The target is an ATP-binding protein from Acidimicrobiia.

Target sequence: MSGVANHTIEIEIPPRPDYVSLVRVVVAAAAELDPSLEPPRVDDLRVAVSEATTNAIQAHIRSGCTRPVRVSCQRSGGQVSVVVSDEGPGFDADALLQATPSDTPVRLGRESGMGISIMRALADESSIDSGPHGTDVHLRFEQP

Starting antibody Fv, with each chain numbered sequentially: VH: EVQLQESGAELMKPGASVKISCKATGYEIRLHSTEWIKQRPGHSLEWIGEIRPRRGLTYYNEKVKGKVTFTADASSNTAYMQLSSLTSEDSAVYYCARNNIDGSYWGQGTTLTVSS VL: DIELTQSPATLSVTPGDSVSLSCRASQSVGKNLHWYQQKSHESPRLLIKYASSLMSGIPSRFSGSGSGTDFTLSINSVETEDFGVYFCQQTNAYPLTFGGGTKLDIK

The predicted pose of the binder on its target:
């Protein structure tokens, strides 16, 4: 018996930038269910998830992959875990860390290098699993 | 701390089957890929394949297709590799691993010896 | 399959020497090339990910460079703890593949 109340929400979106706002709204709403993350943590989650989703969409666009980007959100024991999954080409962390600053908003919303640093700074835990099949970005947010 | 603990050394006869376990602590295997790597004595590392439980996907190196099967059990947080129809060429050390942008974690290795 | 060719197969050096190990891929792997160290009776240890990104806890005397098909692992001022076998691995395409290894021996 798991003994823990869990809420799992899973969505698949077309690889289009205009769907980032949908993901952000859905995940934030899940994080606000009782017991809610504190409002500043929900704001942090919004930013981190938006960056992860944008990166996944960009990976599909760059590779011509038309299959959906998958986002799951799970609540467990006062934690919110989000996983953003793509089927694009392998992730190059060094290339992303060396890219242009975030003051270029017209580029499909992707922030070079700073996006990964931002996700790591905002989430309590983060990890990135990448390979030829695609990339999974895992973000965890905890109640204080 | 992330750790991978493999099952112990196995001594097997040709034609048998064996199942090697890889227990994870410090993370949930259902959310991450688990890779399997073979190393015969005096040889390089050979990637056998991976399982991605989140997507229900399994990739096998073509050289081992039909020889190996990967499974994962979320309740015990353990990944498994089964090798069938064992031959002396299957004698090797087998590693499970989790490799991602943030880190590289390997089991201690399972020595499999197949002798007639 | 993407073949990785490492050279030299064996490199004998004196502690304090600086060395470079080569890995050449049969086709471009971009920066999806990683370096491992394996000592006797141990699991491989990741030193460098994505051609040049040094893993946490790895001494700064290790560095990596390259992109596409030609990659180099450099060790400035080899220490006795550095002896062992070094493997490159590509993750650009399935199946993932390793090089044959370079054995770093004490002279």
């Amino acid at each position: 018996m798991s003994g823990v109340a869990n809420h799992t929400i899973e969505i698949e979106i077309p690889p289009r930038p205009d769907y980032v706002s949908l993901v952000r709204v859905v995940v934030a709403a899940a994080a606000e269910l009782d017991p809610s993350l504190e409002p500043p943590r929900v704001d942090d989650l919004r930013v981190a998830v938006s960056e992860a989703t944008t990166n996944a969409i960009q990976a599909h666009i760059r590779s011509g992959c038309t299959r959906p980007v998958r986002v799951s959100c799970q609540r467990s024991g006062g934690q919110v875990s989000v996983v953003v999954s793509d089927e694009g080409p392998g992730f190059d962390a060094d290339a992303l860390l060396q890219a242009t600053p975030s003051d270029t908003p017209v580029r499909l919303g992707r922030e070079s290098g700073m996006g990964i640093s931002i996700m790591r700074a905002l989430a309590d835990e983060s990890s990135i699993d990448s390979g030829p099949h695609g990339t999974d970005v895992h973000l965890r947010f905890e109640q204080p | 701390e992330v750790q991978l603990q493999e099952s112990g050394a196995e001594l097997m006869k040709p034609g048998a089957s064996v199942k090697i376990s890889c227990k994870a602590t410090g993370y949930e295997i259902r959310l991450h890929s688990t890779e399997w790597i073979k190393q015969r004595p005096g040889h390089s590392l050979e990637w056998i394949g991976e399982i991605r439980p989140r997507r229900g996907l399994t990739y096998y190196n073509e050289k081992v297709k039909g020889k190996v099967t990967f499974t994962a059990d979320a309740s015990s947080n353990t990944a498994y590799m089964q090798l069938s129809s064992l031959t002396s060429e299957d004698s090797a050390v087998y590693y499970c691993a989790r490799n991602n942008i943030d880190g590289s974690y390997w089991g201690q290795g399972t020595t499999l010896t197949v002798s007639s | 399959d993407i073949e990785l060719t490492q050279s030299p197969a064996t490199l004998s050096v004196t502690p304090g020497d600086s060395v470079s190990l080569s890995c050449r891929a049969s086709q471009s792997v971009g920066k999806n090339l990683h370096w491992y160290q394996q000592k006797s009776h141990e699991s491989p240890r990741l030193l460098i990910k994505y051609a040049s990104s040094l893993m946490s806890g790895i001494p700064s005397r290790f560095s990596g460079s390259g992109s596409g098909t030609d990659f180099t692992l450099s060790i400035n001022s080899v220490e006795t703890e550095d002896f062992g076998v070094y493997f490159c691995q590509q993750t650009n395409a399935y199946p993932l593949t390793f090089g044959g290894g370079t054995k770093l021996d004490i002279k």

All structures and effects here are computed predictions, and none is confirmed by experiment.

## Variant 1: light-chain Y50W+T91H

The starting design is the first parent sequence. Its light-chain Y50 rests against target F91, and light-chain T91 grazes target P132. Is Y50W+T91H predicted to weaken or strengthen the association?

Result: It is predicted to weaken it greatly, so the parent sequence stays. No reliable binding pose emerges. The larger rings may crowd the interface, but neither swap can be blamed alone.

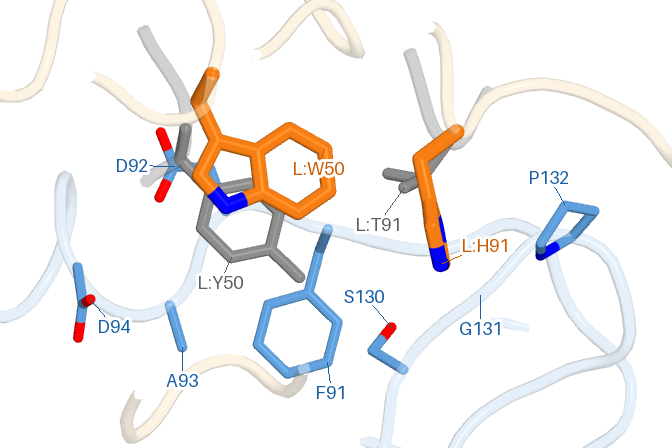
Light-chain Y50W+T91H near target F91, A93 and P132, with old side chains gray, new ones orange and target residues blue. The close-ups each come from a single predicted structure, whose polar contacts are dashed; the text goes by what most predictions agree on, which may be fewer bonds.

## Variant 2: heavy-chain Y59L

Heavy-chain Y59 makes glancing contact with target H133. Does Y59L improve the modelled fit?

Result: No, predicted binding worsens, and the swap is dropped. Leucine finds no stable contact, although heavy-chain L31 and H32 gain contacts with target H138. The tyrosine ring may matter more than its light contact suggests.

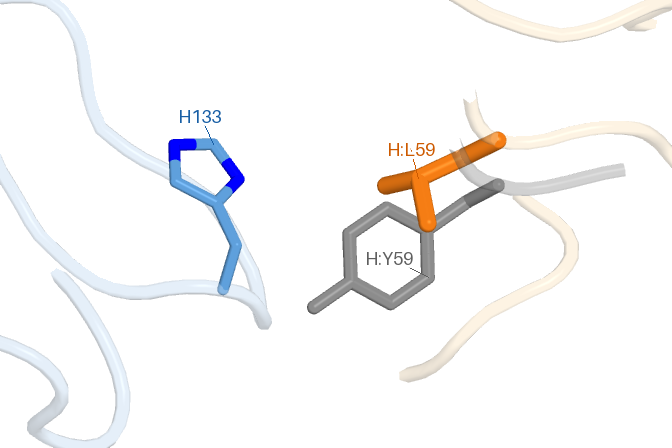
Heavy-chain Y59L beside target H133.

## Variant 3: heavy-chain L31R+N100D

Heavy-chain L31 brushes target D129 and H138, while heavy-chain N100 lies against target I128 and D129. Is predicted binding worse or better with L31R+N100D?

Result: Neither; it is about the same, and the parent sequence stays. Heavy-chain R31 hydrogen-bonds through its backbone to target H138, while D100 only skims target S127 and I128. The gain and loss may cancel.

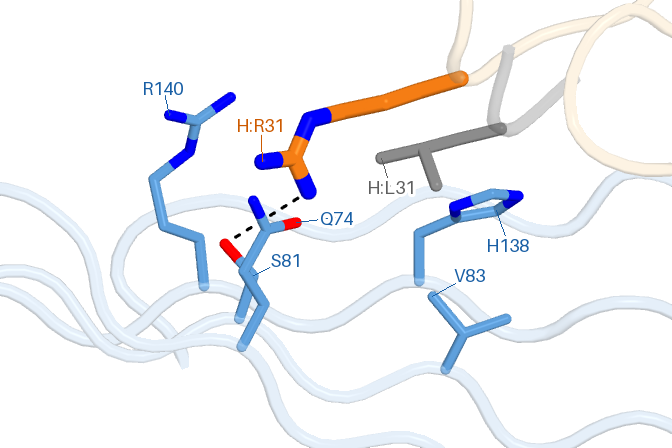
Heavy-chain L31R near target Q74, V83 and H138.

## Variant 4: heavy-chain Y59R+D102M

Heavy-chain Y59 grazes target H133, and heavy-chain D102 forms a salt bridge with target R120. What is the expected effect of Y59R+D102M?

Result: It is expected to diminish binding sharply and is dropped. The antibody cannot be placed with confidence. Methionine cannot keep the salt bridge, a plausible cause, but replacing Y59 is also costly in variant 2.

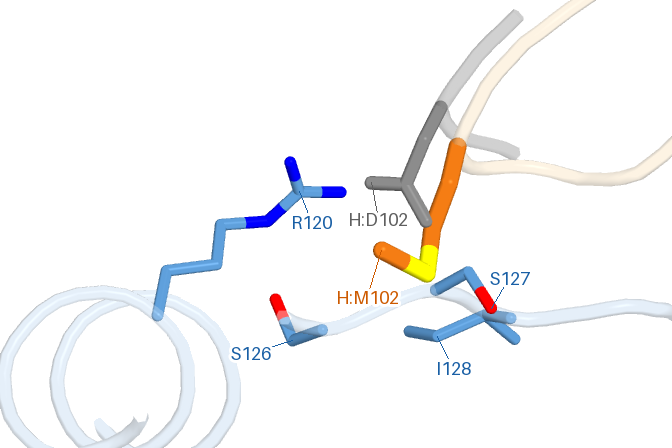
Heavy-chain D102M, overlaid on the parent's pose, near target R120, S127 and I128.

## Variant 5: light-chain S52I

Light-chain S52, in CDR-L2, has no lasting contact with the target. Does S52I enhance predicted binding?

Result: No, it is essentially unaltered, and serine stays. Isoleucine also fails to engage the target. Heavy-chain L31 and H32 gain contacts with target H138, without evident benefit.

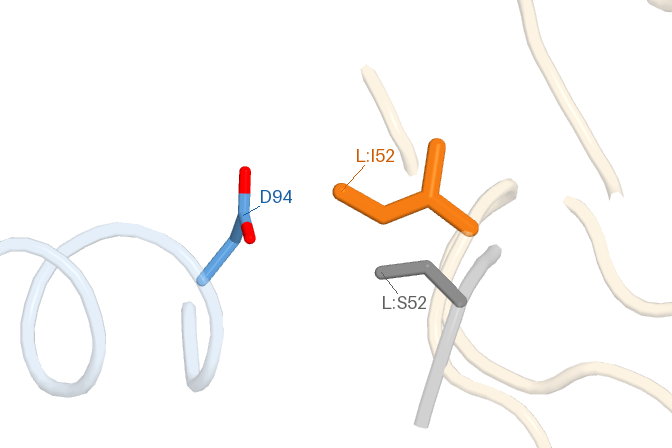
Light-chain S52I with target D94.

## Variant 6: light-chain S52H

The same unengaged light-chain serine becomes histidine. Is S52H a predicted gain, loss or neutral change for binding?

Result: Neutral, and the swap is not kept. The ring reaches target L97, but this contact seems too peripheral to matter.

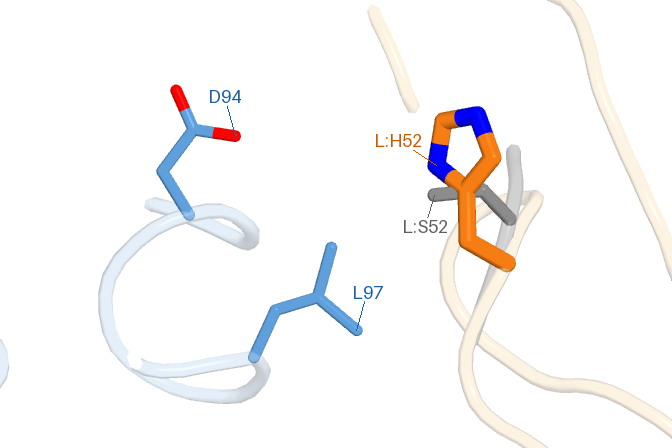
Light-chain S52H near target D94 and L97.

## Variant 7: heavy-chain R54L

Heavy-chain R54, in CDR-H2, hydrogen-bonds to target S72 and S85 and leans on V83, all strand residues. Does R54L weaken or strengthen the modelled association?

Result: It strengthens it in the prediction, and R54L joins the parent sequence. Leucine gives up the hydrogen bonds but stays against target V83, and heavy-chain L31 now packs against target H138. A compact nonpolar side chain probably suits the valine better than a charged one, which is costly to remove from water.

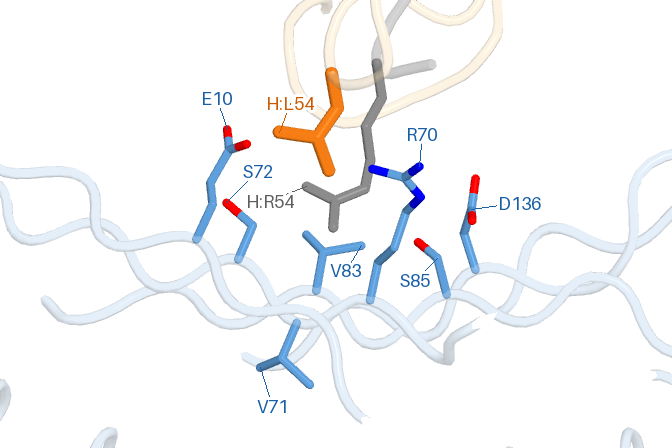
Heavy-chain R54L near target R70, S72, V83 and S85.

## Variant 8: light-chain T91D

Light-chain T91 lightly touches target loop residues G131 and P132. Does T91D improve the modelled complementarity?

Result: No, predicted binding is about unchanged, and threonine stays. Aspartate only skims target S130, G131 and P132, which offer no positive partner for its charge.

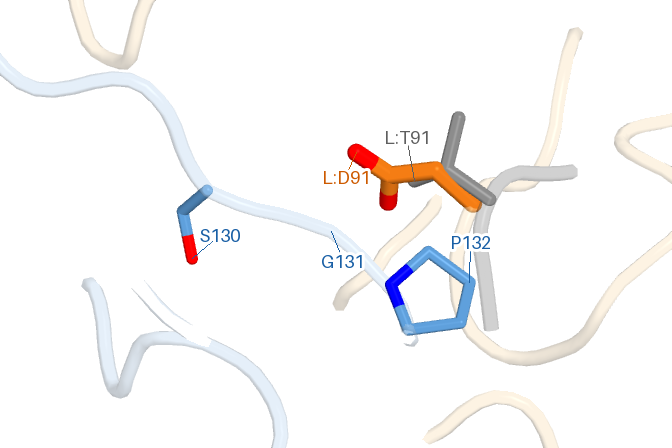
Light-chain T91D beside target S130, G131 and P132.

## Variant 9: heavy-chain I101L

Heavy-chain I101, in CDR-H3, nestles against target F91, L96 and I128, and its backbone hydrogen-bonds to that of I128. Is predicted binding worse or better with I101L?

Result: Neither, so the parent sequence stays. Leucine loses the contact with target L96 but keeps the rest, which apparently suffices.

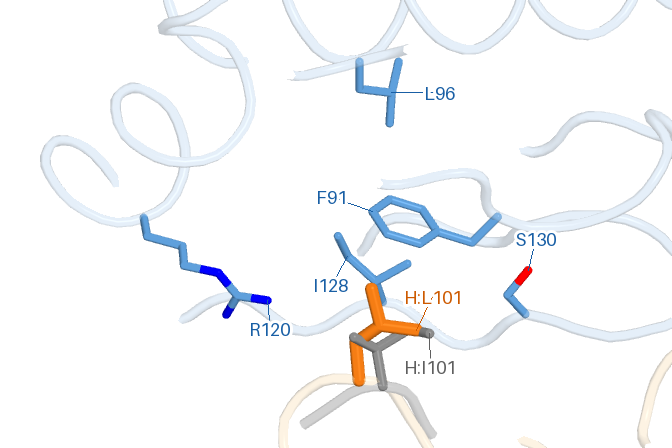
Heavy-chain I101L among target F91, L96 and I128.

## Variant 10: heavy-chain E28Q+S33Y

In CDR-H1, heavy-chain E28 brushes target Q74, and the backbone of heavy-chain S33 hydrogen-bonds to target D129. What effect is expected from E28Q+S33Y?

Result: It is expected to diminish binding and is dropped. Glutamine still brushes Q74. Tyrosine keeps the backbone bond, packs against target D129, S130 and D136, and hydrogen-bonds to the backbone of G134. Nearby contacts shift, with heavy-chain R52 losing its packing against target H133. The ring may disturb its neighbours, though its effect cannot be separated from that of E28Q.

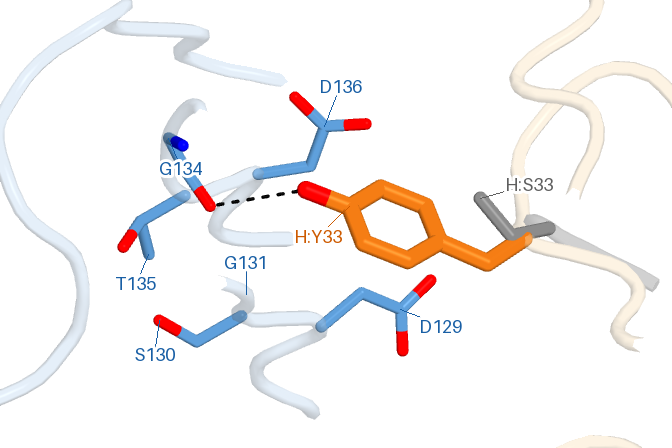
Heavy-chain S33Y near target D129, S130, G134 and D136.

## Variant 11: heavy-chain N100E+I101V

Heavy-chain N100 lies against target I128 and D129. Heavy-chain I101 contacts target F91, L96 and I128, with a backbone bond to I128. Does N100E+I101V enhance predicted binding?

Result: Yes, and both swaps enter the parent sequence. Glutamate hydrogen-bonds to target S127, while valine keeps F91, I128 and the backbone bond. Heavy-chain E28 gains a hydrogen bond to target Q74, and heavy-chain R52 a salt bridge to target D129. Heavy-chain L31 trades packing for a backbone bond to target H138, and heavy-chain D102 loses a bond to the target I128 backbone. The rearranged polar contacts may explain the gain, but neither swap is tested alone.

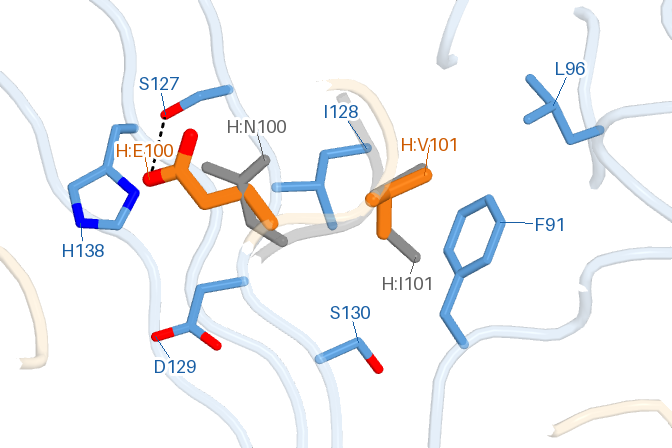
Heavy-chain N100E+I101V near target F91, S127, I128 and D129.

## Variant 12: light-chain S52Y

Light-chain S52 still lacks a steady partner on the target. Is S52Y a predicted gain, loss or neutral change?

Result: Neutral, and serine stays. Tyrosine settles against target L97 and heavy-chain R98 gains a hydrogen bond to target S127. As with histidine, reaching L97 seems to add little.

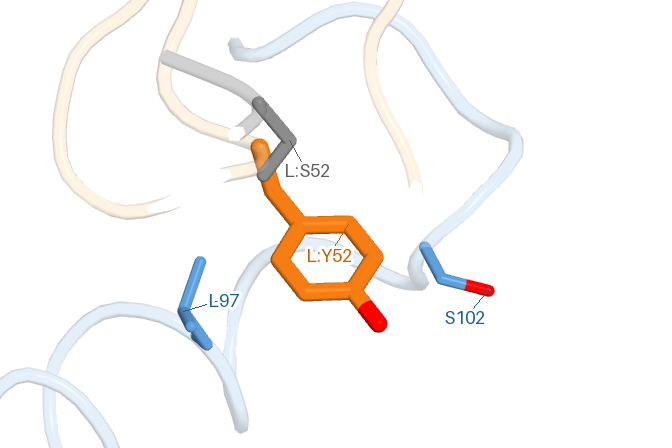
Light-chain S52Y near target L97 and S102.

## Variant 13: light-chain K31H

Light-chain K31 forms a salt bridge with D94 on a target helix. Is K31H predicted to weaken or strengthen the association?

Result: Neither, and lysine stays. Histidine only grazes target D94 and L97. Heavy-chain R98 bonds to target S127, and heavy-chain D102 and light-chain Y50 reach target L108, perhaps offsetting the lost bridge.

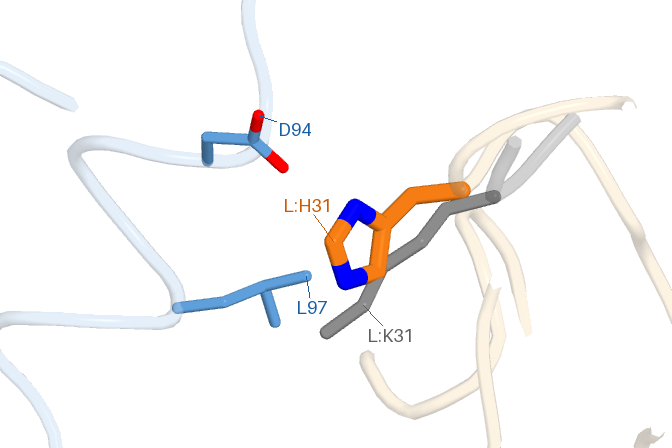
Light-chain K31H near target D94 and L97.

## Variant 14: heavy-chain R55W

Heavy-chain R55 forms a salt bridge with target D136 and sits near the positive charge of target R70. Does R55W improve the modelled fit?

Result: Yes, predicted binding improves, and R55W joins the parent sequence. Tryptophan spreads over target E10, R70, V71, S72 and S85, and hydrogen-bonds to S85. Broad packing and relief of charge repulsion probably outweigh the lost bridge, even as heavy-chain R52 loses its bridge to target D129 and its hydrogen bond to H133.

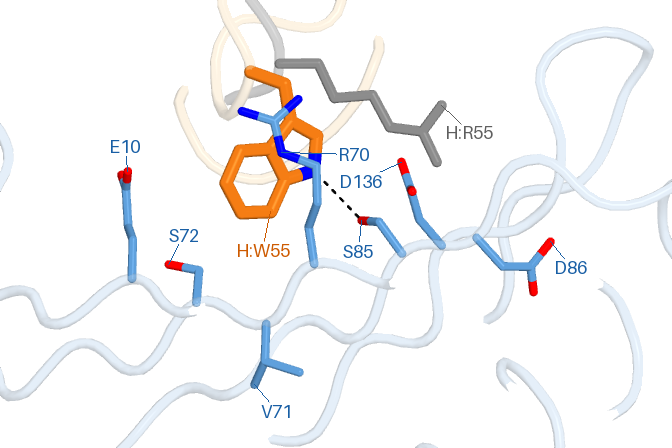
Heavy-chain R55W near target E10, R70, S72, S85 and D136.

## Variant 15: light-chain S52T

Light-chain S52 now just reaches target L97. Is predicted binding worse or better with S52T?

Result: Neither, and the swap is not kept. Threonine touches L97 just as faintly, consistent with a tolerant position at the rim.

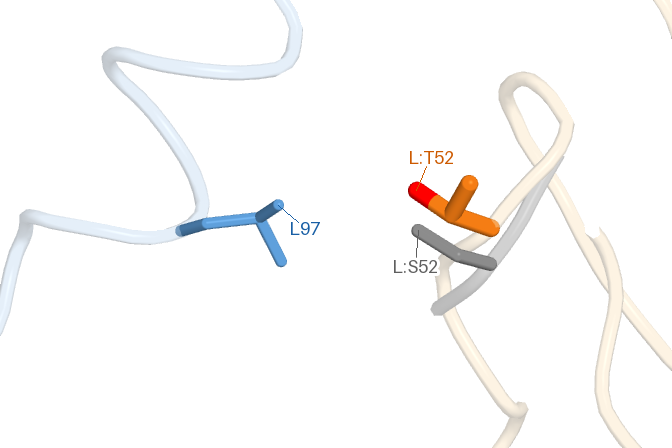
Light-chain S52T beside target L97.

## Variant 16: heavy-chain R52Y

Heavy-chain R52 rests on target H133 and forms a salt bridge with target D136. What is the expected effect of R52Y?

Result: It is expected to diminish binding greatly, so arginine stays. The prediction yields no dependable pose. A rigid, neutral ring probably cannot replace a flexible positive side chain beside these target aspartates, D129 and D136.

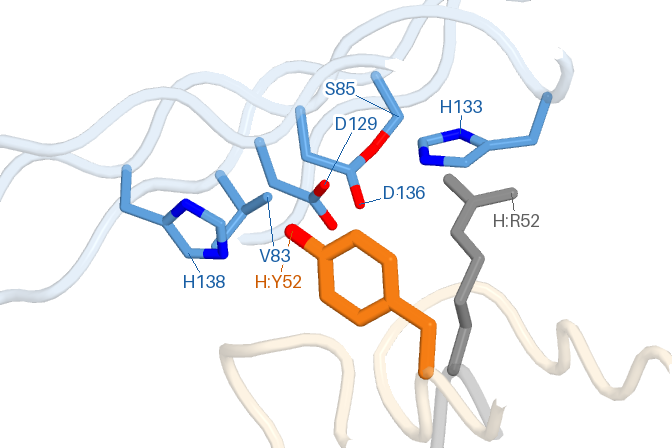
Heavy-chain R52Y, overlaid on the parent's pose, near target D129, H133 and D136.

## What the predictions favor

The best design carries heavy-chain R54L+R55W+N100E+I101V and is predicted to bind far better than the start.

Its sequence: VH: EVQLQESGAELMKPGASVKISCKATGYEIRLHSTEWIKQRPGHSLEWIGEIRPLWGLTYYNEKVKGKVTFTADASSNTAYMQLSSLTSEDSAVYYCARNEVDGSYWGQGTTLTVSS VL: DIELTQSPATLSVTPGDSVSLSCRASQSVGKNLHWYQQKSHESPRLLIKYASSLMSGIPSRFSGSGSGTDFTLSINSVETEDFGVYFCQQTNAYPLTFGGGTKLDIK

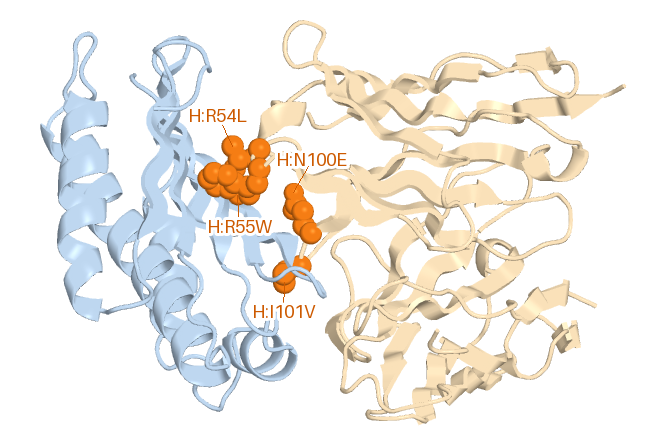
The whole final complex, with the target pale blue, the binder pale orange and side chains that differ from the start as orange spheres.

Against the target's strands, the predictions favor leucine at heavy-chain 54, beside target V83, and tryptophan at heavy-chain 55, beside target R70. Arginine does less well at both, yet is favored at heavy-chain 52, where it pairs with target D136.

In CDR-H3, they favor an aliphatic residue at heavy-chain 101 against target F91, L96 and I128, with its backbone bond intact; valine together with heavy-chain E100 does best. Heavy-chain D102, paired with target R120, and light-chain Y50 look worth keeping, though each is replaced only in a double swap. Light-chain Y94 and L96 cover target P132 but are untested.

The predictions disfavor replacing heavy-chain R52 or Y59, and the bulkier pairs heavy-chain E28Q+S33Y and light-chain Y50W+T91H. Swaps at light-chain 31 and 52 change little, and extra contacts alone do not ensure better predicted binding.